# Fitting a nanobody to an ArpU family regulator

How does a binder cover exposed hydrophobic side chains when charged and polar groups lie right beside them? Burying nonpolar surface usually helps, but stripping water from a polar group is costly unless the binder supplies a new partner. A largely helical site on the target, an ArpU family transcriptional regulator from Paenibacillus, poses this problem. None of these nanobodies has been made or assayed, and all structures and binding effects are predictions.

Target sequence: MIDRDTEIKVVALLVQINFSMVIDRKHPLTEQVIEVVKKMEPVDQQILMLKYLHIDSDSTSHTQIYNDMGLTEAVYRNSRLRGLTNLTKEMDFPFTITMKKRKRYSKKQ

Starting nanobody: DVQLQESGGGSVQAGGSLTLSCTASGLFAIFDTIGWYRQAPGKERELIATITFFGRTNYKDSVQGRFIITRDNTGDNTKSTVTLQMNRLKPEDTAVYYCNTENRLLREETWGQGTRVTVSS

Computed backbone of the complex, before any changes:
Amino acid sequence: MIDRDTEIKVVALLVQINFSMVIDRKHPLTEQVIEVVKKMEPVDQQILMLKYLHIDSDSTSHTQIYNDMGLTEAVYRNSRLRGLTNLTKEMDFPFTITMKKRKRYSKKQ
Amino acid sequence: DVQLQESGGGSVQAGGSLTLSCTASGLFAIFDTIGWYRQAPGKERELIATITFFGRTNYKDSVQGRFIITRDNTGDNTKSTVTLQMNRLKPEDTAVYYCNTENRLLREETWGQGTRVTVSS
Repeated sequence: MIDRDTEIKVVALLVQINFSMVIDRKHPLTEQVIEVVKKMEPVDQQILMLKYLHIDSDSTSHTQIYNDMGLTEAVYRNSRLRGLTNLTKEMDFPFTITMKKRKRYSKKQ
Repeated sequence: DVQLQESGGGSVQAGGSLTLSCTASGLFAIFDTIGWYRQAPGKERELIATITFFGRTNYKDSVQGRFIITRDNTGDNTKSTVTLQMNRLKPEDTAVYYCNTENRLLREETWGQGTRVTVSS
């Protein structure tokens, strides 16, 4: 999964795309984002569309979305992050992509 | 490549009721704002009701309180059915009714073929 710094940058880009849509302007990355979102799991697709890529997104809270979808906050949060991560794997962004470090478990003899 | 299927038109006496249905099918179909328009003979097509993904509705004043728009979406995000319940119909409601879907992200718009509604006095 992408780390918090990358998540913030990906979300900022999606906000720019959404703003372009609201003012009826083309954003250069819109088509690439759409092509990746089309291939996502339905739950991830729905979350990303509602929170970031819909005309009402900027007035729609995380809580409203997961309540309307009948999801727990934890399932919503994991699905949202998975969708954002998939975007970074399938298209080029104008910033460095950084992933969360894996947890390591050490065994004591 | 949203596909639309309209149904429910026909003839009714004034004061009667009709229900129109519009099913939008295709990738992302459930996210579109769906609207009903009508066009009476010799008049321009007019927007009469809309519904968003979240169920927010807007009505033209001439139909407010008489028409009810509702929406049902599939869980796989590929199909949305919108119903327009038309009550206390008047001769002036006689028109061809069209459903319309608009995808603001793709900048695409799809129209149904139209369904005729005739209200006799």

Residues are numbered sequentially along each chain, not by an antibody scheme. Of the nanobody's three binding loops, CDR1 initially lies against target helix residues including Val37, Lys38 and Met49. CDR2 meets target Leu50, Asp56 and Thr60, while CDR3 reaches target Met21, Asp24 and Ile34.

Each candidate is made by mutating the reference, the best nanobody so far, and is compared with it. Mutations carry forward only when a candidate becomes the reference.

## 1. L27K and L105P

Binder Leu27 in CDR1 rests against target Lys38, and Leu105 in CDR3 touches target Met21, Ile34 and Met49. Mutating both leaves the score about the same. Lys27 still meets Lys38, plausibly through its hydrocarbon stem, while the shorter Pro105 loses Met49. A new contact between binder Phe31 and target Gln45 may partly compensate.

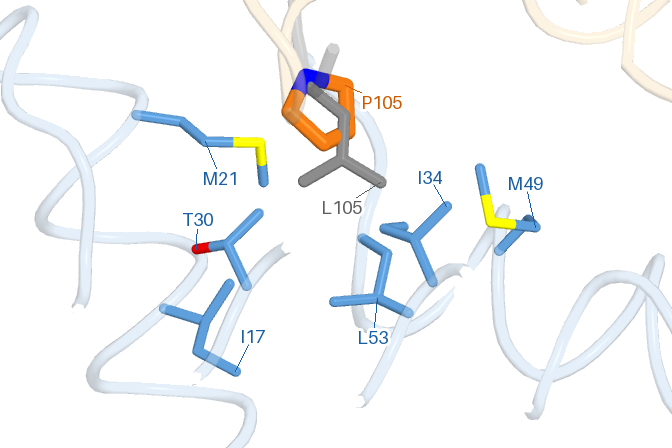
L105P is shown near target Met21, Ile34 and Met49, with the old side chain gray, the new one orange and target residues blue. Only one of the repeated predictions is pictured each time, with dashes for its possible hydrogen bonds; the discussion ignores those that don't recur across predictions.

## 2. R56T

In CDR2, binder Arg56 forms a salt bridge with target Asp56. The calculation has no clear preference between it and threonine. Thr56 makes no lasting contact, but binder Arg104 gains a hydrogen bond to the backbone of target Val22. The bridge may be worth little, as is common when water competes for the charges.

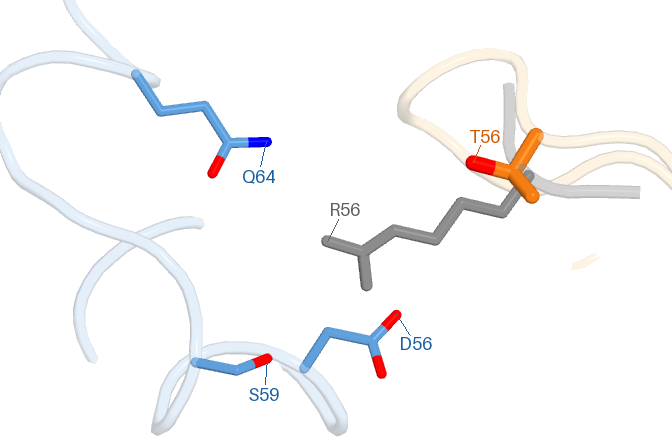
R56T is shown with target Asp56, Ser59 and Gln64.

## 3. F31V

Binder Phe31 in CDR1 lies against target Gln46, Met49 and Leu50, and its backbone hydrogen-bonds to target His54. Valine is computed to be roughly neutral. Val31 keeps none of these contacts, but the nanobody shifts, bringing its Thr52 and Phe54 to target Asp56. CDR2 may make up for what CDR1 loses.

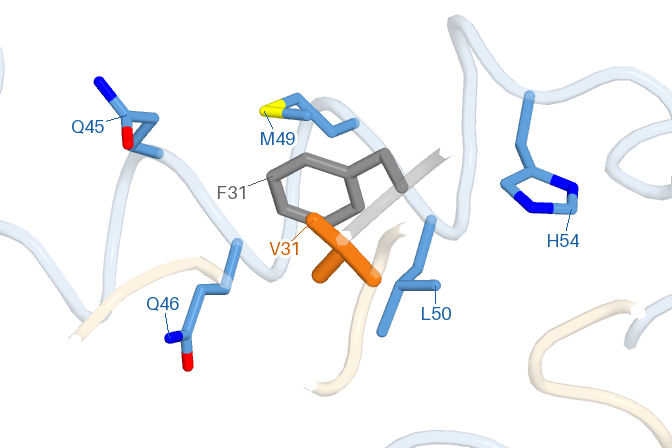
F31V is shown with target Gln46, Met49, Leu50 and His54.

## 4. L27K and R107V

Binder Leu27 touches target Lys38, and Arg107 in CDR3 forms a salt bridge with target Asp24. This candidate is inferior by the score. Its placement on the target cannot be predicted reliably, so contacts offer no explanation. L27K is tolerated in candidate 1, but with a different partner, so neither mutation can be blamed alone.

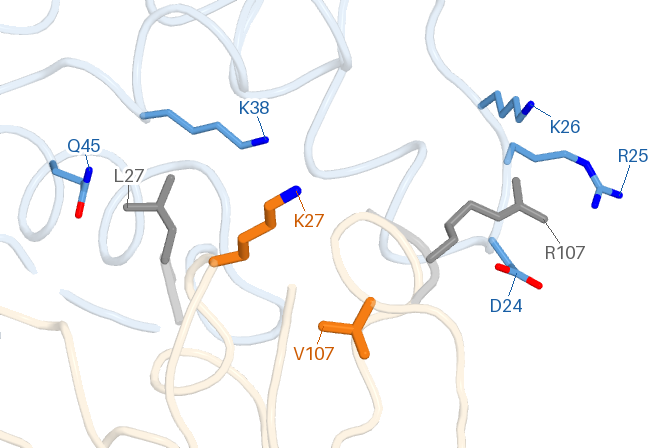
L27K and R107V are laid onto the reference pose near target Lys38 and Asp24.

## 5. F54H and R107G

Binder Phe54 in CDR2 sits against target Leu50 and Thr60, while Arg107 pairs with target Asp24. The double mutation scores about level with the reference. The binder's new His54 only grazes target Leu50 and Asp56, and Gly107 has no stable partner. The contacts do not explain why these losses cost so little.

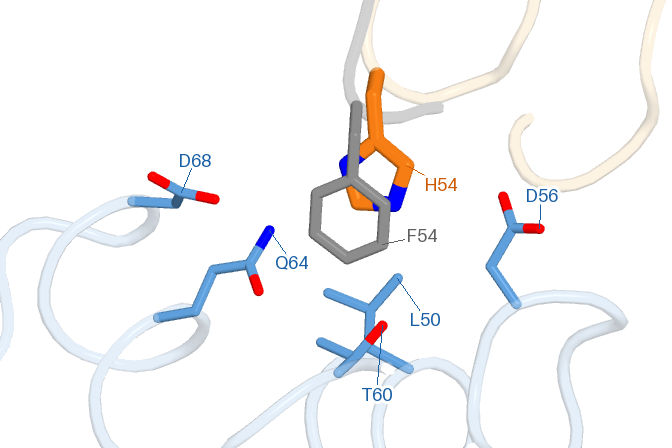
F54H is shown with target Leu50, Asp56 and Thr60.

## 6. F54M

Methionine replaces the binder ring that meets target Leu50 and Thr60. The computed result is essentially unchanged. Met54 keeps the Leu50 contact, while binder Phe31 trades target Leu50 and His54 for Gln45. A flexible hydrophobic chain seems an adequate substitute in this pose.

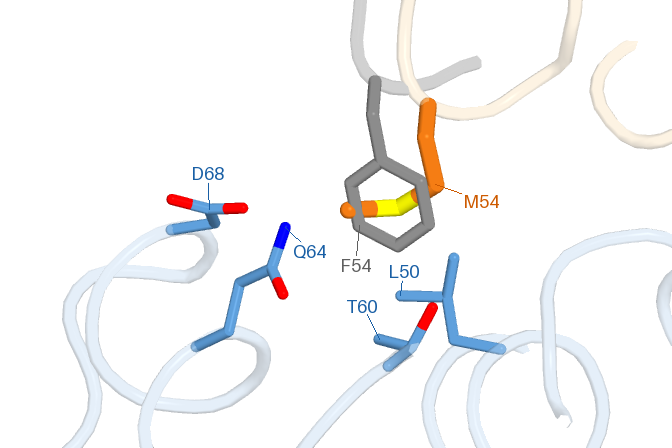
F54M is shown with target Leu50, Thr60, Gln64 and Asp68.

## 7. R104L and R107Y

Two CDR3 arginines change: Arg104, which touches target Met21, and Arg107, the partner of target Asp24. The calculation rates the pair as about neutral. Leu104 reaches target Met21 and Ile55, and Tyr107 lies against target Asp24 and Lys26, hydrogen-bonding to the latter's backbone. These additions may simply balance the lost salt bridge.

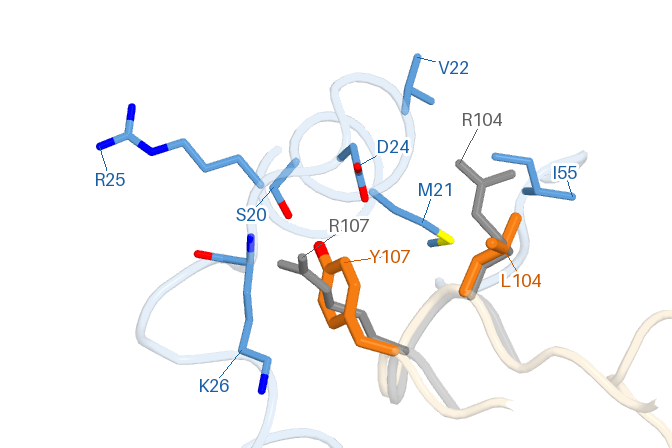
R104L and R107Y are shown with target Met21, Asp24, Lys26 and Ile55.

## 8. L106F

Binder Leu106 in CDR3 contacts target Ile34. Phenylalanine is favored by the calculation, and this candidate becomes the reference.

The new ring only brushes target Met21 and Asp24. However, the nanobody moves: its Leu27 gains target Met49, its Phe28 gains target Met21, and its Leu105 leaves target Ile34. The predicted benefit may therefore come from repositioning more than from the ring's own contacts.

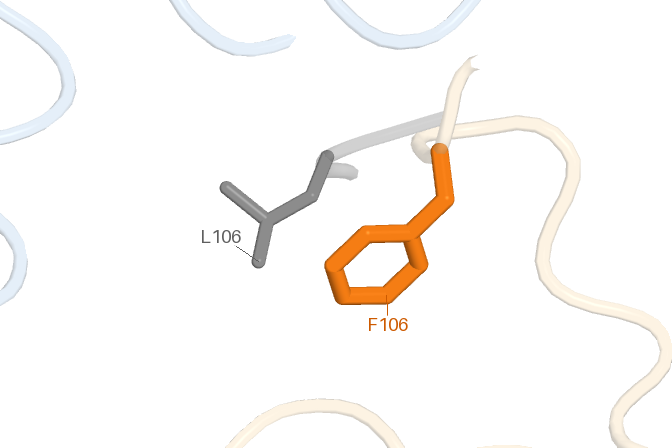
L106F is shown with the old binder laid onto the new pose and no target residue near enough to draw.

## 9. F31Y

This mutation adds a hydroxyl to binder Phe31, whose ring meets target Gln46, Met49 and Leu50. It is computed to be unfavorable. Tyr31 keeps those contacts and adds a hydrogen bond to the Gln46 backbone, but the pose changes. Despite other gains, binder Phe28 loses target Met21 and binder Phe53 loses target Gln46. Those losses may outweigh the new bond.

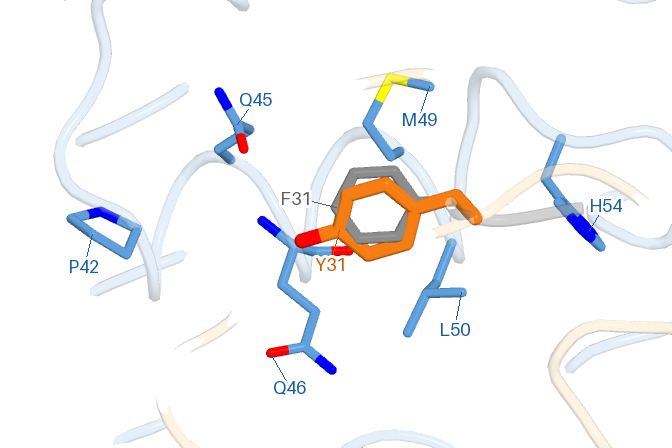
F31Y is shown with target Gln46, Met49, Leu50 and His54.

## 10. F31Y and F53Y

The same Phe31 mutation now accompanies one at binder Phe53 in CDR2, which touches target Gln46 and Leu50. The pair is superior by the score, and both tyrosines enter the reference.

In a shifted pose, Tyr53 hydrogen-bonds to target Gln46 and Asp68 while lying against Leu50 and His54. Tyr31 retains its packing but makes no hydrogen bond to the target. Since F31Y alone is unfavorable, the comparison credits F53Y, at least alongside Tyr31. Tyrosine plausibly suits this boundary because its ring covers a leucine while its hydroxyl satisfies polar neighbors.

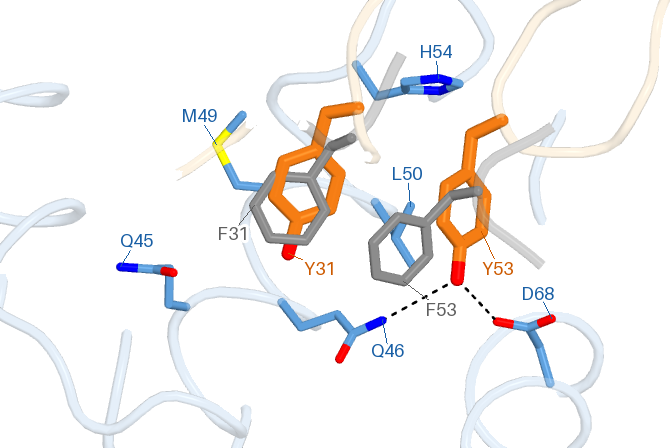
F31Y and F53Y are shown with target Gln46, Met49, Leu50 and Asp68.

## 11. D32A and T33I

In CDR1, Asp32 has no persistent target contact, and Thr33 only skims target Ile55. The calculation favors the double mutation, making it the reference.

Ile33 now packs against Ile55, while Ala32 remains out of contact. Binder Phe54 also gains target Ile65, although binder Glu102 approaches the like-charged target Asp24. Better hydrophobic cover of Ile55 is a plausible cause, but removing the charge at position 32 could also contribute.

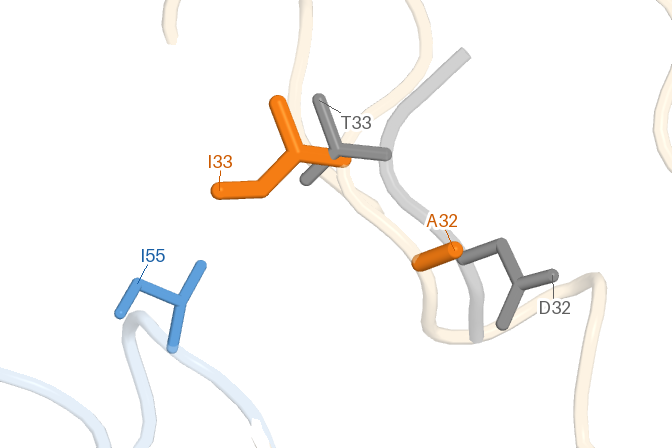
D32A and T33I are shown with target Ile55.

## 12. F28W and F54L

Binder Phe28 in CDR1 nestles among target Val37, Lys38, Gln45 and Met49. Binder Phe54 now spans target Leu50, Thr60, Gln64, Ile65 and Asp68. Replacing both is strongly disfavored by the calculation.

The nanobody shifts, leaving Trp28 without a steady partner and Leu54 beside target Asp56 and Ser59. Binder Tyr53 also loses its hydrogen bond to target Gln46. Tryptophan may be too bulky for its site, or leucine unable to span the other, but their effects cannot be separated.

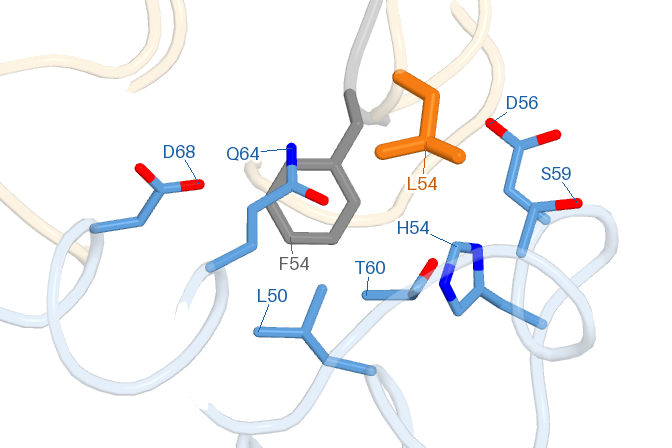
F54L is shown with target Leu50, Asp56, Ser59 and Thr60.

## 13. F28L and R104G

Binder Phe28 occupies the site just described. Binder Arg104 now hydrogen-bonds to the backbone of target Met21 and Val22 and lies along Met21, Asp24 and Ile55. This candidate is far inferior by the score.

Leu28 no longer reaches target Val37, Gly104 loses all of arginine's contacts, and binder Leu105 leaves target Met49. Reduced packing and a more flexible CDR3 could both contribute.

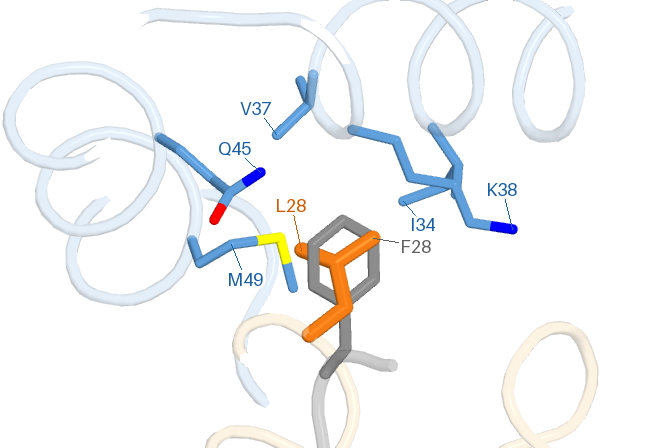
F28L is shown with target Val37, Lys38, Gln45 and Met49.

## 14. F106L

Binder Phe106, now touching target Ile34, returns to leucine. The reversal is computed to be favorable and enters the reference.

Leu106 keeps that contact, and binder Arg107 gains a hydrogen bond to the backbone of target Asp24. The smaller residue may let CDR3 settle better now that the other loops have changed. Together with candidate 8, this shows that a residue's predicted value depends on its surroundings.

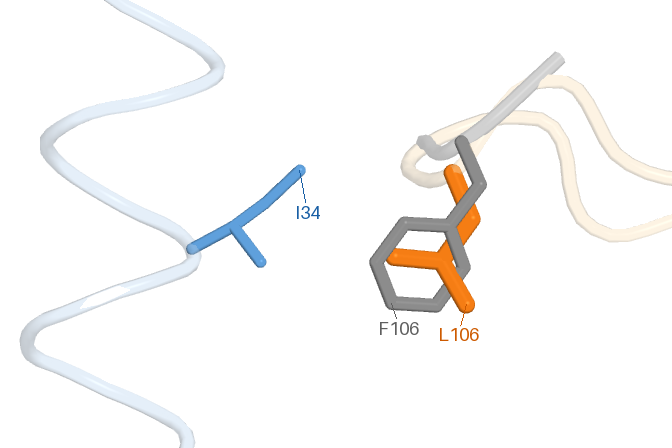
F106L is shown with target Ile34.

## 15. L105I

Binder Leu105 sits among target Met21, Ile34, Met49 and Leu53. Its isomer isoleucine is disfavored by the calculation. Ile105 keeps target Met21 and Ile34 and adds Thr30, but misses Met49 and Leu53. Branching closer to the backbone probably fits this hydrophobic cluster less well, even at the same size.

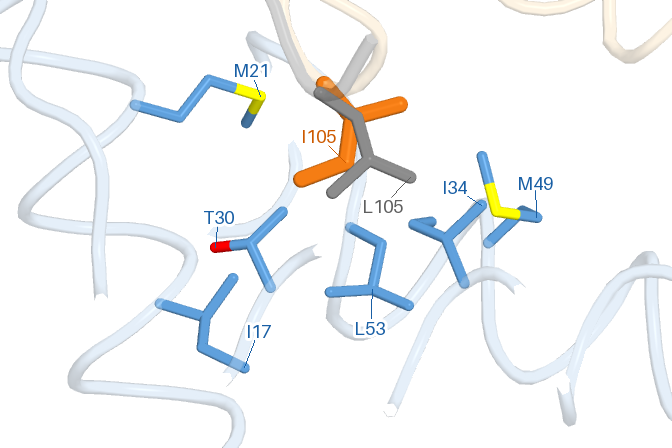
L105I is shown with target Met21, Thr30, Ile34, Met49 and Leu53.

## 16. T52N

Binder Thr52 in CDR2 rests against target Ile55 and Asp56 and hydrogen-bonds to the latter. Asparagine is computed to be highly unfavorable. Asn52 preserves the hydrogen bond but loses the packing, and binder Arg56 loses its salt bridge and packing with target Asp56. Since that bridge is dispensable in candidate 2, threonine's compact pairing of methyl and hydroxyl may matter more, though the reference has since changed.

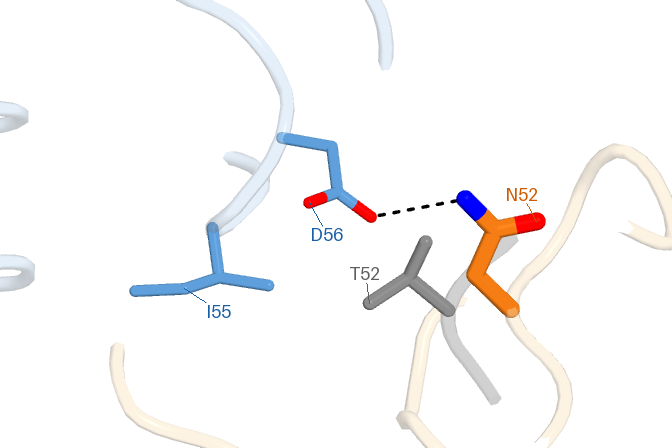
T52N is shown with target Ile55 and Asp56.

## 17. I34V and T57I

Neither the binder's Ile34 in CDR1 nor its Thr57 in CDR2 steadily touches the target. Mutating them makes little difference to the score. The replacements also stay out of contact, which probably explains the result, although binder Phe54 gains target His54.

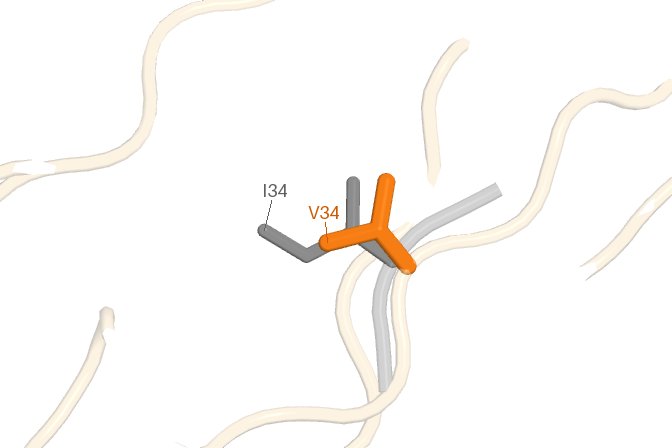
The binder's I34V is shown with no target residue close enough to draw.

## 18. I34V

Binder Ile34, which lacks a target partner, now changes alone. The calculation again finds no clear difference. Val34 makes no stable contact either, and comparison with candidate 17 suggests that T57I also has little effect.

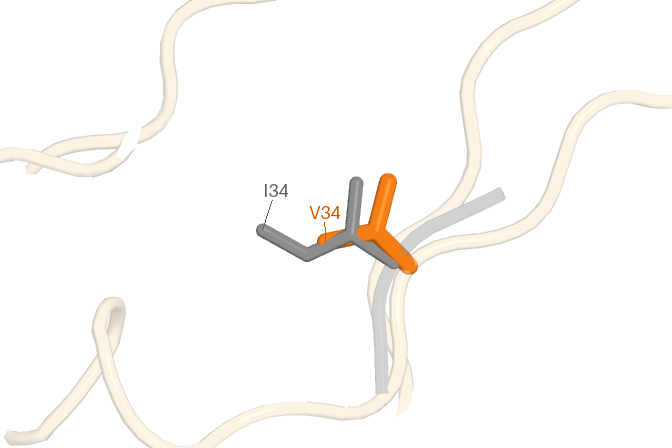
I34V alone is shown, with no target residue within drawing range.

## 19. Y53F and L105N

Binder Tyr53 hydrogen-bonds to target Gln46 and Asp68, and Leu105 contacts target Met21, Ile34, Met49 and Leu53. The calculation strongly disfavors this pair of mutations.

Phe53 touches target Gln46 and Leu50 without those bonds, and Asn105 has no lasting contact. As the pose shifts, binder Phe28 leaves target Val37, Lys38 and Gln45. Removing a hydroxyl from polar partners and offering an amide to a hydrophobic cluster are both plausible costs.

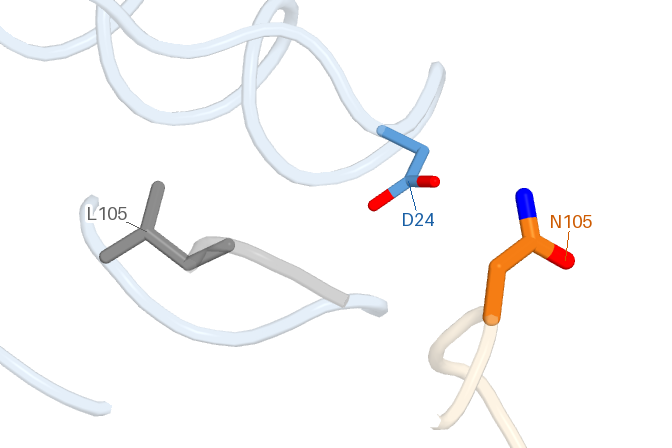
L105N is shown near target Asp24, with the old binder laid onto the new pose.

## The resulting design

Candidate 14 is the best overall, carrying F31Y, D32A, T33I and F53Y, with position 106 back at leucine. It is far superior to the starting nanobody by the score, and its interface is predicted with confidence.

Final sequence: DVQLQESGGGSVQAGGSLTLSCTASGLFAIYAIIGWYRQAPGKERELIATITYFGRTNYKDSVQGRFIITRDNTGDNTKSTVTLQMNRLKPEDTAVYYCNTENRLLREETWGQGTRVTVSS

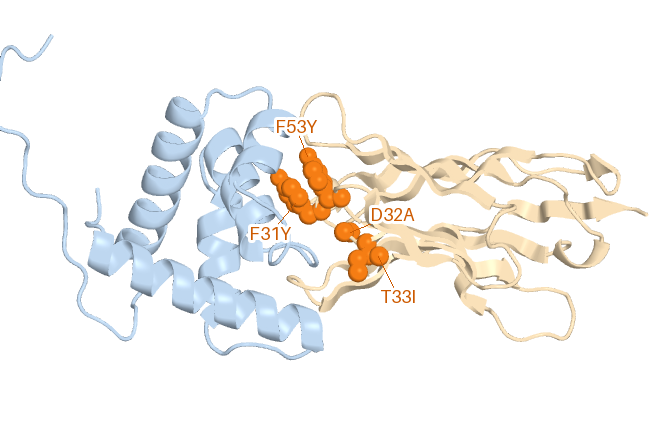
The final complex shows the target in pale blue, the binder in pale orange and side chains that differ from the start as orange spheres.

## What this target wants from a binder

The predictions favor well-fitted hydrophobic side chains against the helices: Phe28 beside target Val37 and Met49, Leu105 among target Met21, Ile34, Met49 and Leu53, and, in the final setting, leucine at 106. Binder Tyr31 and Phe54 add aromatic packing, though both positions tolerate substitution in the starting design.

Where polar and nonpolar surfaces meet, the predictions favor residues that serve both. Binder Tyr53 covers target Leu50 while bonding to Gln46 and Asp68, and binder Thr52 covers target Ile55 while bonding to Asp56. Binder Ile33, favored together with Ala32, also covers target Ile55. Binder arginines 56, 104 and 107 supply salt bridges or bonds to the target backbone, although each is replaceable in an early candidate.

The predictions argue against asparagine at binder position 52 and isoleucine at 105. With less certainty, because the evidence comes from paired mutations, they also discourage resizing Phe28, shrinking Arg104 to glycine or making position 105 polar.